The most distinctive feature of this site was a lysine on a target strand whose backbone was open to pairing and whose charged side chain lay within reach of an acidic binder residue. The target was a BolA family transcriptional regulator from Alphaproteobacteria, and the binder was a nanobody. Every structure and outcome described here was computed, not measured: each effect was read from how a structure prediction model scored the mutant interface against that of its parent.

Target sequence: MNRDSRKERIEKTLQSFFSPKLLIVRDDSKKHEGHNQIGEHEKETHFYIQMRLNDHKTTNKVNLHRKVYSLLNSEFSSGLHALELDIKSI
Starting nanobody sequence: EVQLQASGGGLVQAGGSLRLSCAASGRITNRYVFAWFRQAPGKEREFVTAILWSDGVPSYTDSVKGRFTISRDNAKNTVYLEMNSLKPEDTAVYYCATYESRGPTKIVTESTMKYWGQGTQVTVSS

Computed backbone of the complex, before any changes:
């Protein structure tokens, strides 16, 4: 039994790998209109992630996005539908 | 212990500007994160902006980017929110909040905030 929410798991995963200076993980599931107005309510399906990295190196933004998706592959397998990413180096 | 006093709210016409202040009492170390949240009538409180006390690095929610600016004044232990190009949708009670991070990563979410100021009302008329 996993007591962490998906939000908490994402926070821990990204903090562990990137050690970002600033991290925001926001559950945006309520902002999405669905055709499931009567059926089961899925939770924690859409996230916005803002991450500001400590920077002393040039970093390719495409590779950062790909790495985030890779790190969160298990979440996509268990109900995560979409991410919106705002990643920058400081 | 930290106490926060938010001020500067008021009534303004759409397109106008306001400046909110959040004065902190107590010891503010470089590990603190300050944030503004807002709550419109009938809605959940939502994140607006944050600033790292150490170096002034800001973060903004998408809907206020380019219109709002957060800053801090270390000498006055005060965080400011300059709000420009205000829209009726910005009408809300604005709350400042803070916490002292225990690690190198500053996680910014409502649940991490430890100290909350009393809100200040911002009303934007059309």
């Amino acid at each position: 039994m996993n007591r962490d929410s998906r939000k908490e798991r994402i926070e821990k995963t990204l903090q562990s790998f990137f050690s970002p200076k600033l991290l925001i993980v926001r559950d945006d599931s309520k902002k999405h209109e669905g055709h499931n107005q009567i059926g089961e309510h899925e939770k924690e399906t859409h996230f916005y992630i803002q991450m500001r990295l400590n920077d002393h190196k040039t970093t390719n933004k495409v590779n950062l996005h790909r790495k985030v998706y890779s790190l969160l592959n298990s979440e996509f397998s268990s109900g995560l539908h979409a991410l919106e990413l705002d990643i920058k180096s400081i | 212990e930290v106490q926060l006093q938010a001020s500067g709210g008021g009534l303004v016409q759409a397109g106008g500007s306001l400046r909110l202040s959040c004065a902190a009492s107590g010891r503010i170390t470089n590990r603190y994160v300050f944030a503004w949240f807002r709550q419109a009538p009938g809605k959940e409180r939502e994140f607006v902006t944050a600033i790292l006390w150490s170096d002034g690095v800001p973060s903004y929610t998408d809907s206020v980017k380019g219109r709002f600016t957060i800053s801090r004044d270390n000498a006055k232990n005060t965080v400011y929110l300059e709000m420009n190009s205000l829209k009726p949708e910005d009408t809300a009670v604005y709350y400042c909040a803070t916490y002292e991070s225990r690690g190198p990563t500053k996680i910014v979410t409502e649940s991490t905030m430890k100290y909350w100021g009393q809100g200040t009302q911002v009303t934007v008329s059309s």

Residues were numbered sequentially along each chain. The lysine was target Lys21. In the starting model, binder Asp55 formed a salt bridge with it, Leu52 covered it and neighboring Leu22, and the backbone of Lys106 hydrogen-bonded with the backbones of Lys21 and Leu23. Around this core, binder Val108 lay against Leu22 and Ile24, Ser59 hydrogen-bonded to Gln50, and Thr105 reached Gln15 and Pro20. At the edges, binder Glu44 paired with Lys30 and Lys65 with Asp86, while Asp62 sat unfavorably near Glu84 and Asp86.

The first mutant carried T105A, in CDR3. The change was predicted to be a large loss for binding. Thr105 had rested against target Gln15 and Pro20, and its side chain had hydrogen-bonded to the backbone of Pro20. Alanine has no hydroxyl to keep that bond, which probably contributed. The mutant could not be placed reliably, so its new contacts were unknown, and the starting design remained the running best.

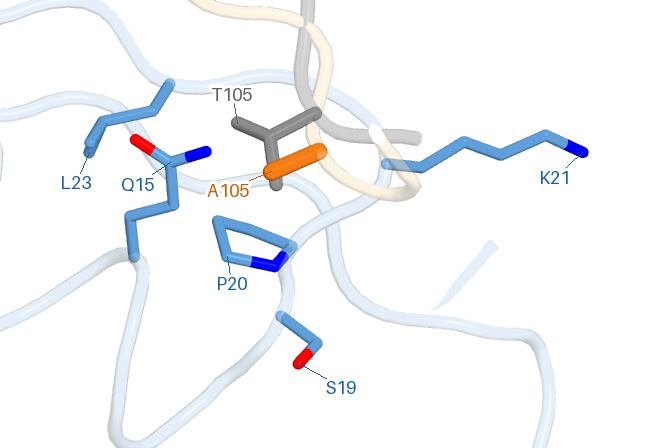
T105A with target residues Gln15, Ser19, Pro20, Lys21 and Leu23; the old side chain is gray, the new one orange and the target blue. Here and below, any dashes link polar atoms that lie close in one sampled model; a bond that most other predictions lack is treated as absent in the text.

The next mutant combined V57F and S59H, both in CDR2. As a variant of the running best, it was predicted to be a much weaker binder. Val57 had touched target Ile90, and Ser59 had contacted Leu22 and hydrogen-bonded to Gln50. Both replacements were bulkier, which may have disturbed the fit, but the model gave no dependable position for either, and the pair could not be separated. Neither was kept.

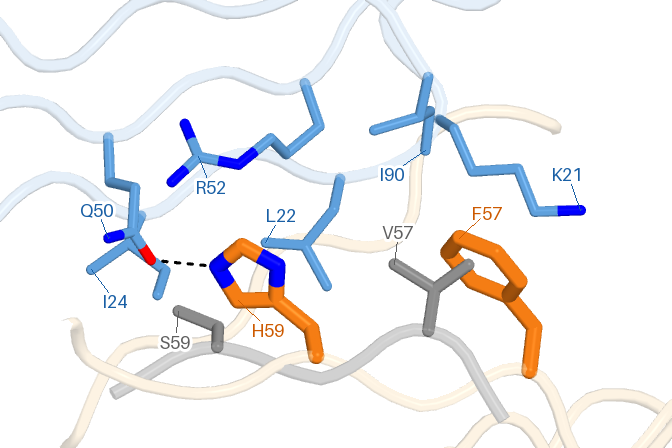
V57F and S59H beside target residues Lys21, Leu22, Ile24, Gln50, Arg52 and Ile90.

G103S followed, in CDR3. Expected effect on affinity: beneficial. Gly103 had made no steady contact with the target, whereas Ser103 hydrogen-bonded to target Gln15. Glycine has no side chain to offer such a bond, so the added hydroxyl was the likely reason. The mutant became the running best.

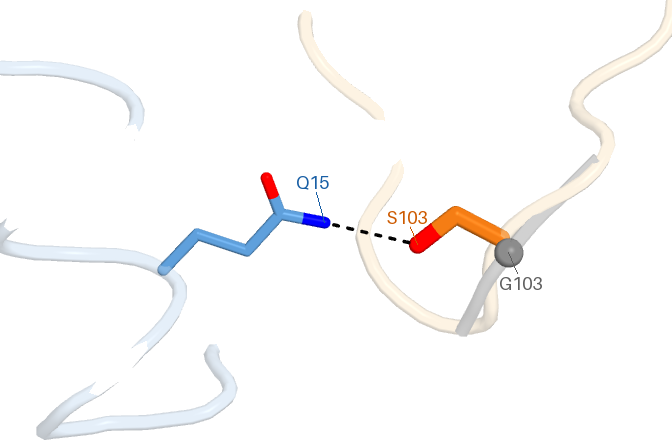
G103S beside target residue Gln15.

L52M, in CDR2, was then tried on that background. The change was predicted to be a large loss for binding. Leu52 had covered target Lys21 and Leu22. Methionine is also hydrophobic but is longer and unbranched, so shape rather than polarity may have mattered. With no trustworthy placement of the mutant, this stayed a guess, and leucine was retained.

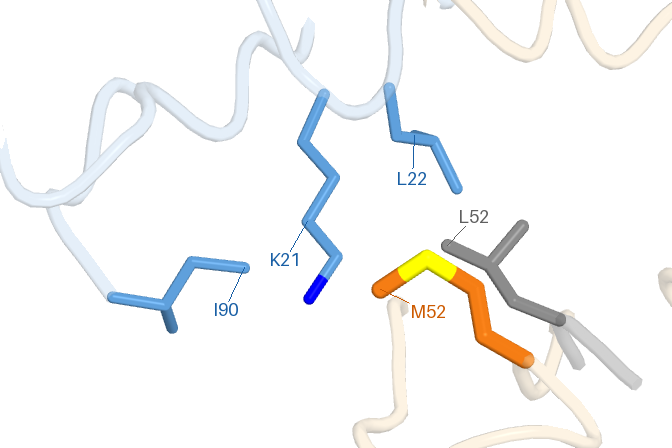
L52M with target residues Lys21, Leu22 and Ile90.

K106F replaced a charged CDR3 side chain with an aromatic one. As a variant of the running best, it was predicted to be a stronger binder. The backbone hydrogen bonds with target Lys21 and Leu23 were unchanged, so the clearer differences lay nearby: binder Asp55 gained a salt bridge with Arg52, Leu52 and Val57 moved against Arg52, and Asp62 was no longer close to Asp86. Val57 gave up Ile90. Better charge pairing may have helped, though the contacts did not prove it. K106F was carried forward.

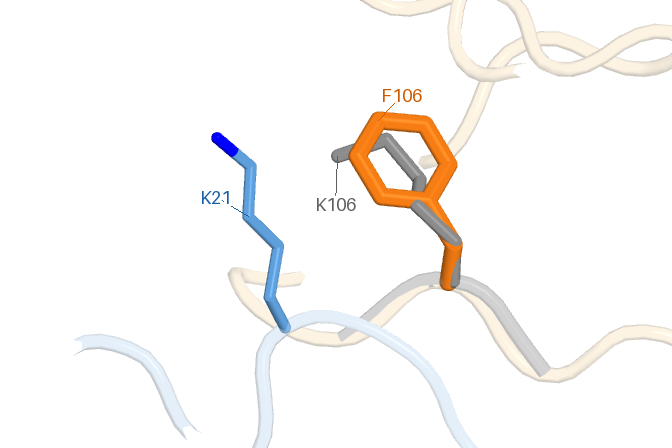
K106F near target residue Lys21.

The following mutant paired S59R with S103N. Expected effect on affinity: strongly detrimental. Ser59 had touched target Leu22 and hydrogen-bonded to Gln50, and Ser103 had hydrogen-bonded to Gln15. Arginine is much larger than serine and brings a positive charge, a plausible source of trouble, but neither new side chain was placed with confidence and the two effects could not be divided. The running best was unchanged.

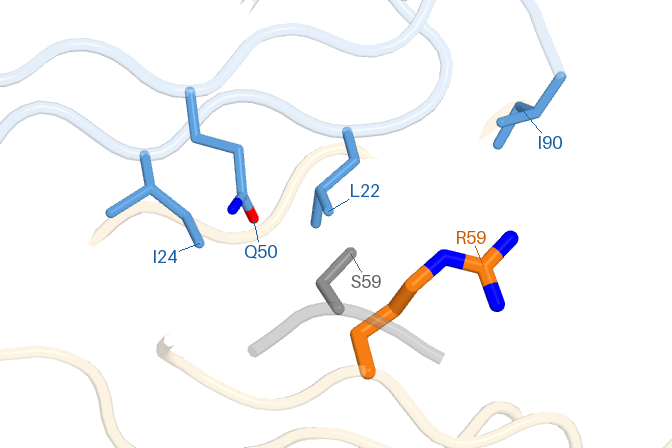
S59R among target residues Leu22, Ile24, Gln50 and Ile90.

S59N was next tested alone. The change was predicted to be a loss for binding. Asn59 kept both the contact with target Leu22 and the hydrogen bond to Gln50, and binder Val108 even gained contact with Ile24. However, binder Asp62 again came close to Asp86, and this meeting of like charges may have outweighed the gain. Serine stayed.

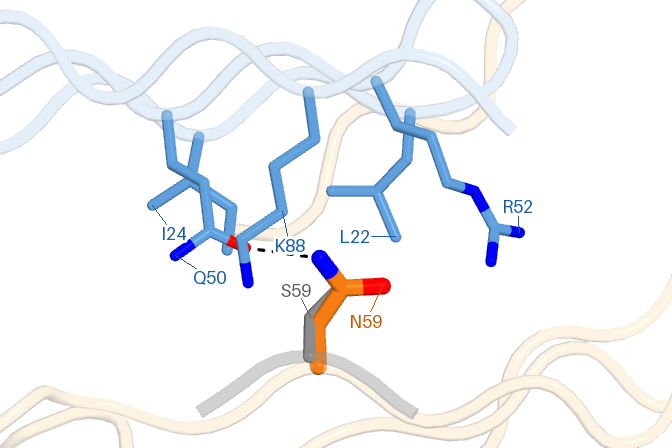
S59N with target residues Leu22, Ile24, Gln50, Arg52 and Lys88.

L52Y brought an aromatic ring to CDR2. As a variant of the running best, it was predicted to be a much weaker binder. Leu52 now lay against target Lys21 and Arg52. Tyrosine is larger and carries a polar hydroxyl, so it may not have suited the space leucine filled, but its own position was too uncertain to show why. The change was dropped.

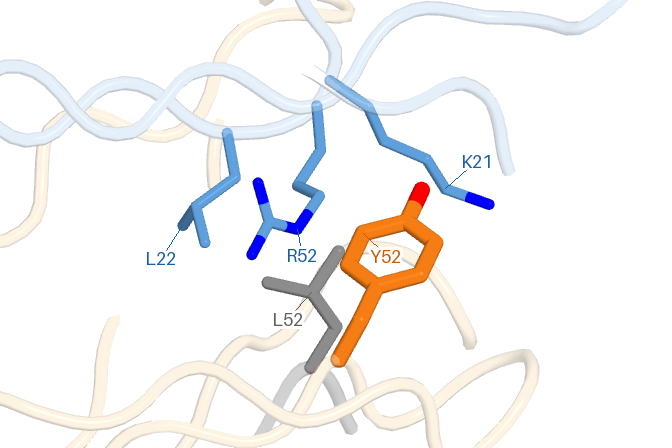
L52Y with target residues Lys21, Leu22 and Arg52.

The same L52Y was then joined by V108L, in CDR3. Expected effect on affinity: strongly detrimental. Val108 had rested against target Leu22 while its backbone hydrogen-bonded with that of Leu23. Since L52Y alone had already carried a large predicted loss, this result said little about V108L, and neither residue was placed reliably. Both changes were set aside.

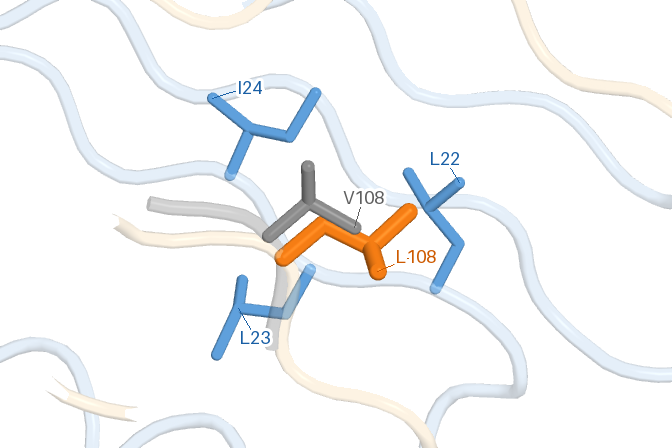
V108L beside target residues Leu22, Leu23 and Ile24.

V57L and V108I were introduced together. The pair was predicted to be a gain for binding. Leu57 lay against target Lys21 where Val57 had touched Arg52; Ile108 kept the backbone bond with Leu23 and contacted Ile24 as well as Leu22. Phe106 also came to rest on Lys21. In exchange, Leu52 and Asp55 lost their contacts with Arg52, and Ser59 lost Leu22. Slightly larger hydrophobic side chains may have filled the site better, but credit could not be assigned to either one. The double mutant became the running best.

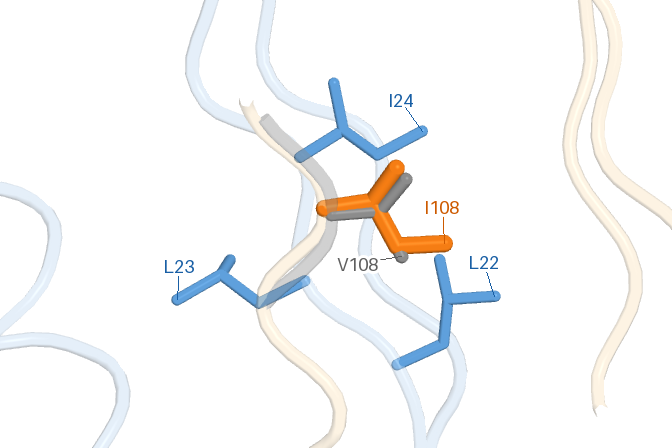
V108I against target residues Leu22, Leu23 and Ile24.

L57F and S111N were combined next. As a variant of the running best, this mutant was predicted to be a much weaker binder. Phe57 exchanged target Lys21 for Leu22, Arg52 and Ile90, while position 111 had no steady contact before or after. The contacts did not explain so large a loss, and the running best stood.

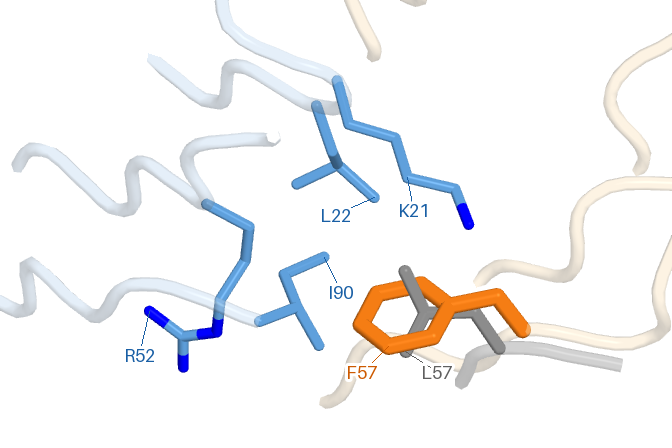
L57F, from the mutant that also carried S111N, with target residues Lys21, Leu22, Arg52 and Ile90.

L57F was then examined alone. Expected effect on affinity: detrimental, though less severely than in the pair. The contacts of Phe57 were the same as before, so touching more target residues did not bring a better prediction, and the contacts gave no clear reason. The larger loss of the pair suggested that S111N had added to the harm, either directly or in combination. Leu57 was kept.

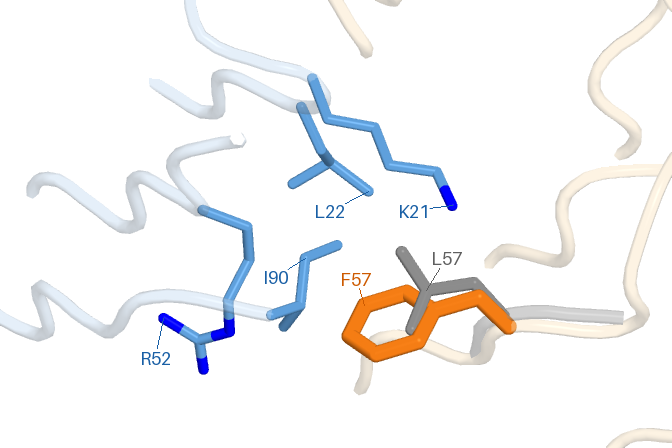
L57F as a single change, with target residues Lys21, Leu22, Arg52 and Ile90.

The next mutant carried S59I and F106Y. Together they were predicted to be a loss for binding. Ile59 touched target Leu22 but lost the hydrogen bond to Gln50, which its hydrocarbon side chain could not make. Tyr106 preserved the contacts of Phe106, while Leu52 lost Lys21. The missing polar contact was a reasonable suspect, but the two changes were not separated, and neither was adopted.

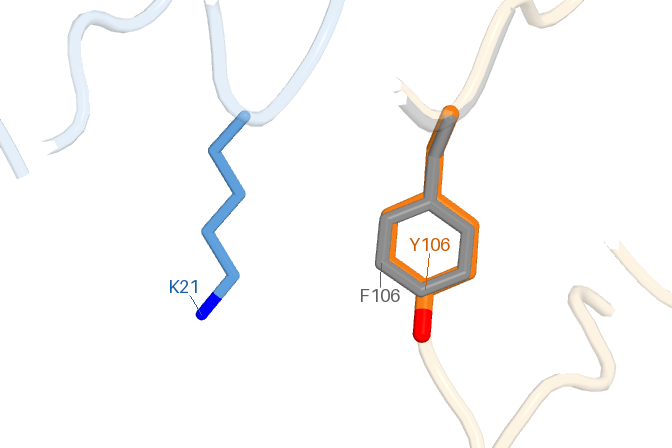
F106Y near target residue Lys21.

L57F and S59N were also tried as a pair. As a variant of the running best, the mutant was predicted to be a much weaker binder. Phe57 lay against target Leu22 and Arg52 instead of Lys21; Asn59 held Gln50 and added Ile24. Two salt bridges disappeared, Glu44 with Lys30 and Lys65 with Asp86, and losing these opposite-charge pairs may account for part of the drop. The pair was rejected.

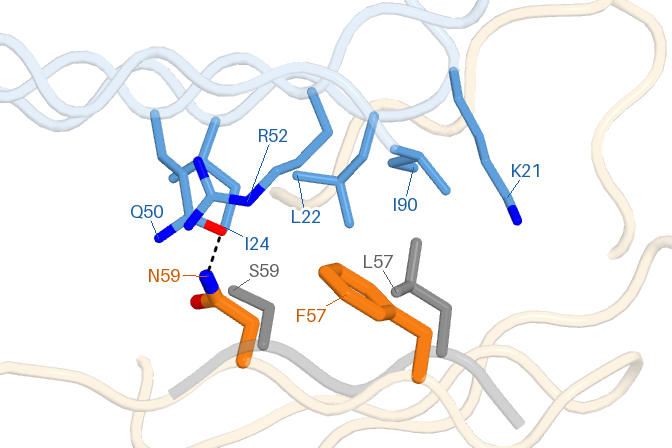
L57F and S59N among target residues Lys21, Leu22, Ile24, Gln50, Arg52 and Ile90.

S59N was retested alone on the newer background. Expected effect on affinity: detrimental. The hydrogen bond to target Gln50 survived, but the salt bridge between binder Lys65 and Asp86 did not. Asparagine's greater bulk may have shifted the neighborhood slightly. Ser59 remained.

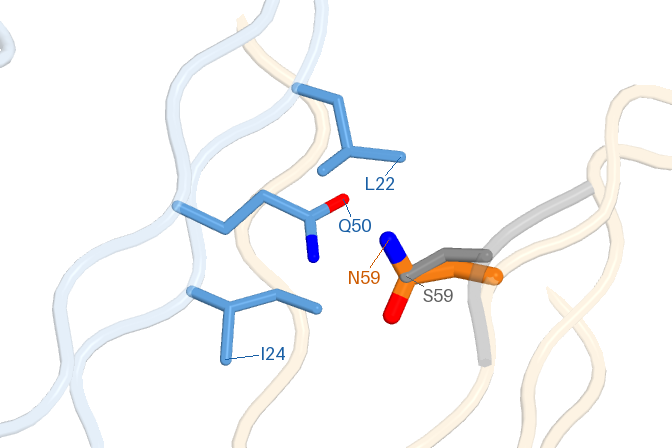
S59N on the later background, with target residues Leu22, Ile24 and Gln50.

P58T changed a CDR2 residue between two contact positions. It was predicted to be binding-neutral. Neither proline nor threonine touched the target steadily, which fits the absence of an effect. The running best kept its proline.

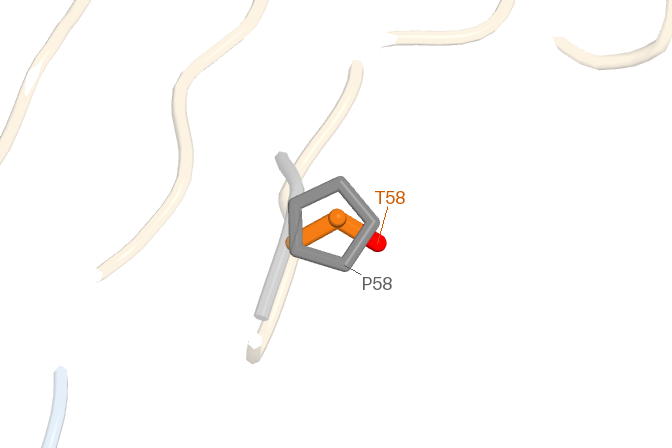
P58T, with no target residue close enough to be drawn.

F106K restored the original lysine at position 106. As a variant of the running best, it was predicted to be an equally effective binder. The backbone bonds with target Lys21 and Leu23 persisted, although the side chain no longer rested on Lys21. The earlier advantage of phenylalanine therefore seemed to depend on its surroundings. Phe106 was retained.

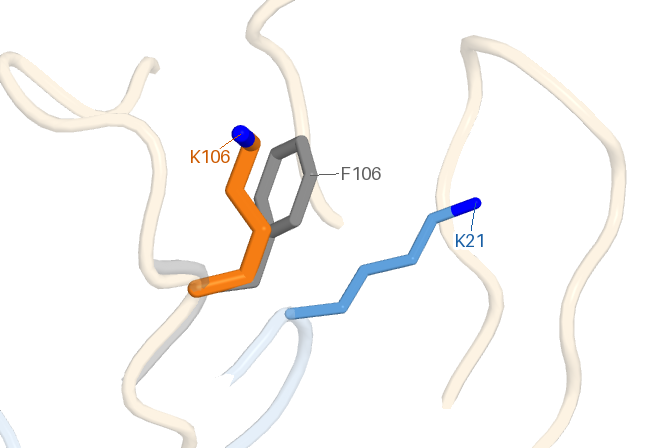
F106K near target residue Lys21.

L57Y placed a different aromatic residue at position 57. Expected effect on affinity: none. Like Phe57, Tyr57 left target Lys21 for Leu22, Arg52 and Ile90, but it also hydrogen-bonded to Arg52. That polar contact, unavailable to phenylalanine, may have offset the cost seen with L57F. Leu57 stayed in place.

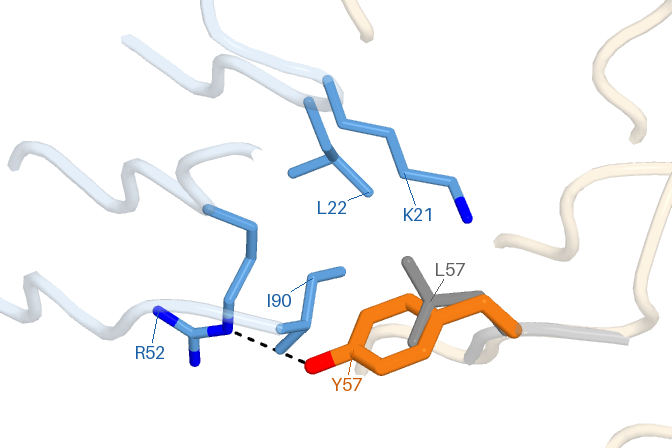
L57Y with target residues Lys21, Leu22, Arg52 and Ile90.

The overall best was thus the mutant carrying G103S, K106F, V57L and V108I. It was predicted to be a far stronger binder than the starting design, with moderate confidence in its modeled interface.

Final nanobody sequence: EVQLQASGGGLVQAGGSLRLSCAASGRITNRYVFAWFRQAPGKEREFVTAILWSDGLPSYTDSVKGRFTISRDNAKNTVYLEMNSLKPEDTAVYYCATYESRSPTFIITESTMKYWGQGTQVTVSS

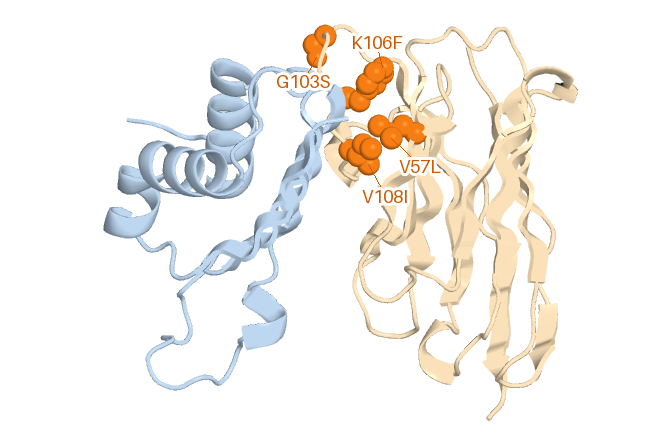
The whole final complex, with the target pale blue, the binder pale orange and the changed side chains shown as orange spheres.

For this target, the predictions favored a binder whose CDR3 backbone paired with Lys21 and Leu23 while its side chains covered the strand. Position 52 called for leucine: methionine and tyrosine were each predicted to be much worse. Position 59 favored small, polar serine, which held Gln50; asparagine kept that bond yet lost ground on two backgrounds, and larger replacements fared poorly only in combinations. Position 105 favored threonine over alanine, and position 103 favored serine over glycine, for a hydrogen bond to Gln15.

Position 57 accepted leucine or tyrosine but not phenylalanine. Isoleucine at 108 looked suitable, though its gain came jointly with leucine at 57. Position 106 was tolerant on the final background, where phenylalanine and lysine were predicted to be equivalent. Around the rim, acidic residues suited Lys21 and Lys30, and a basic one suited Asp86; binder Asp62, near Glu84, remained an untested liability. The predictions advised against bulk at position 59, against trading away the rim salt bridges, and against assuming that more contacts meant stronger binding.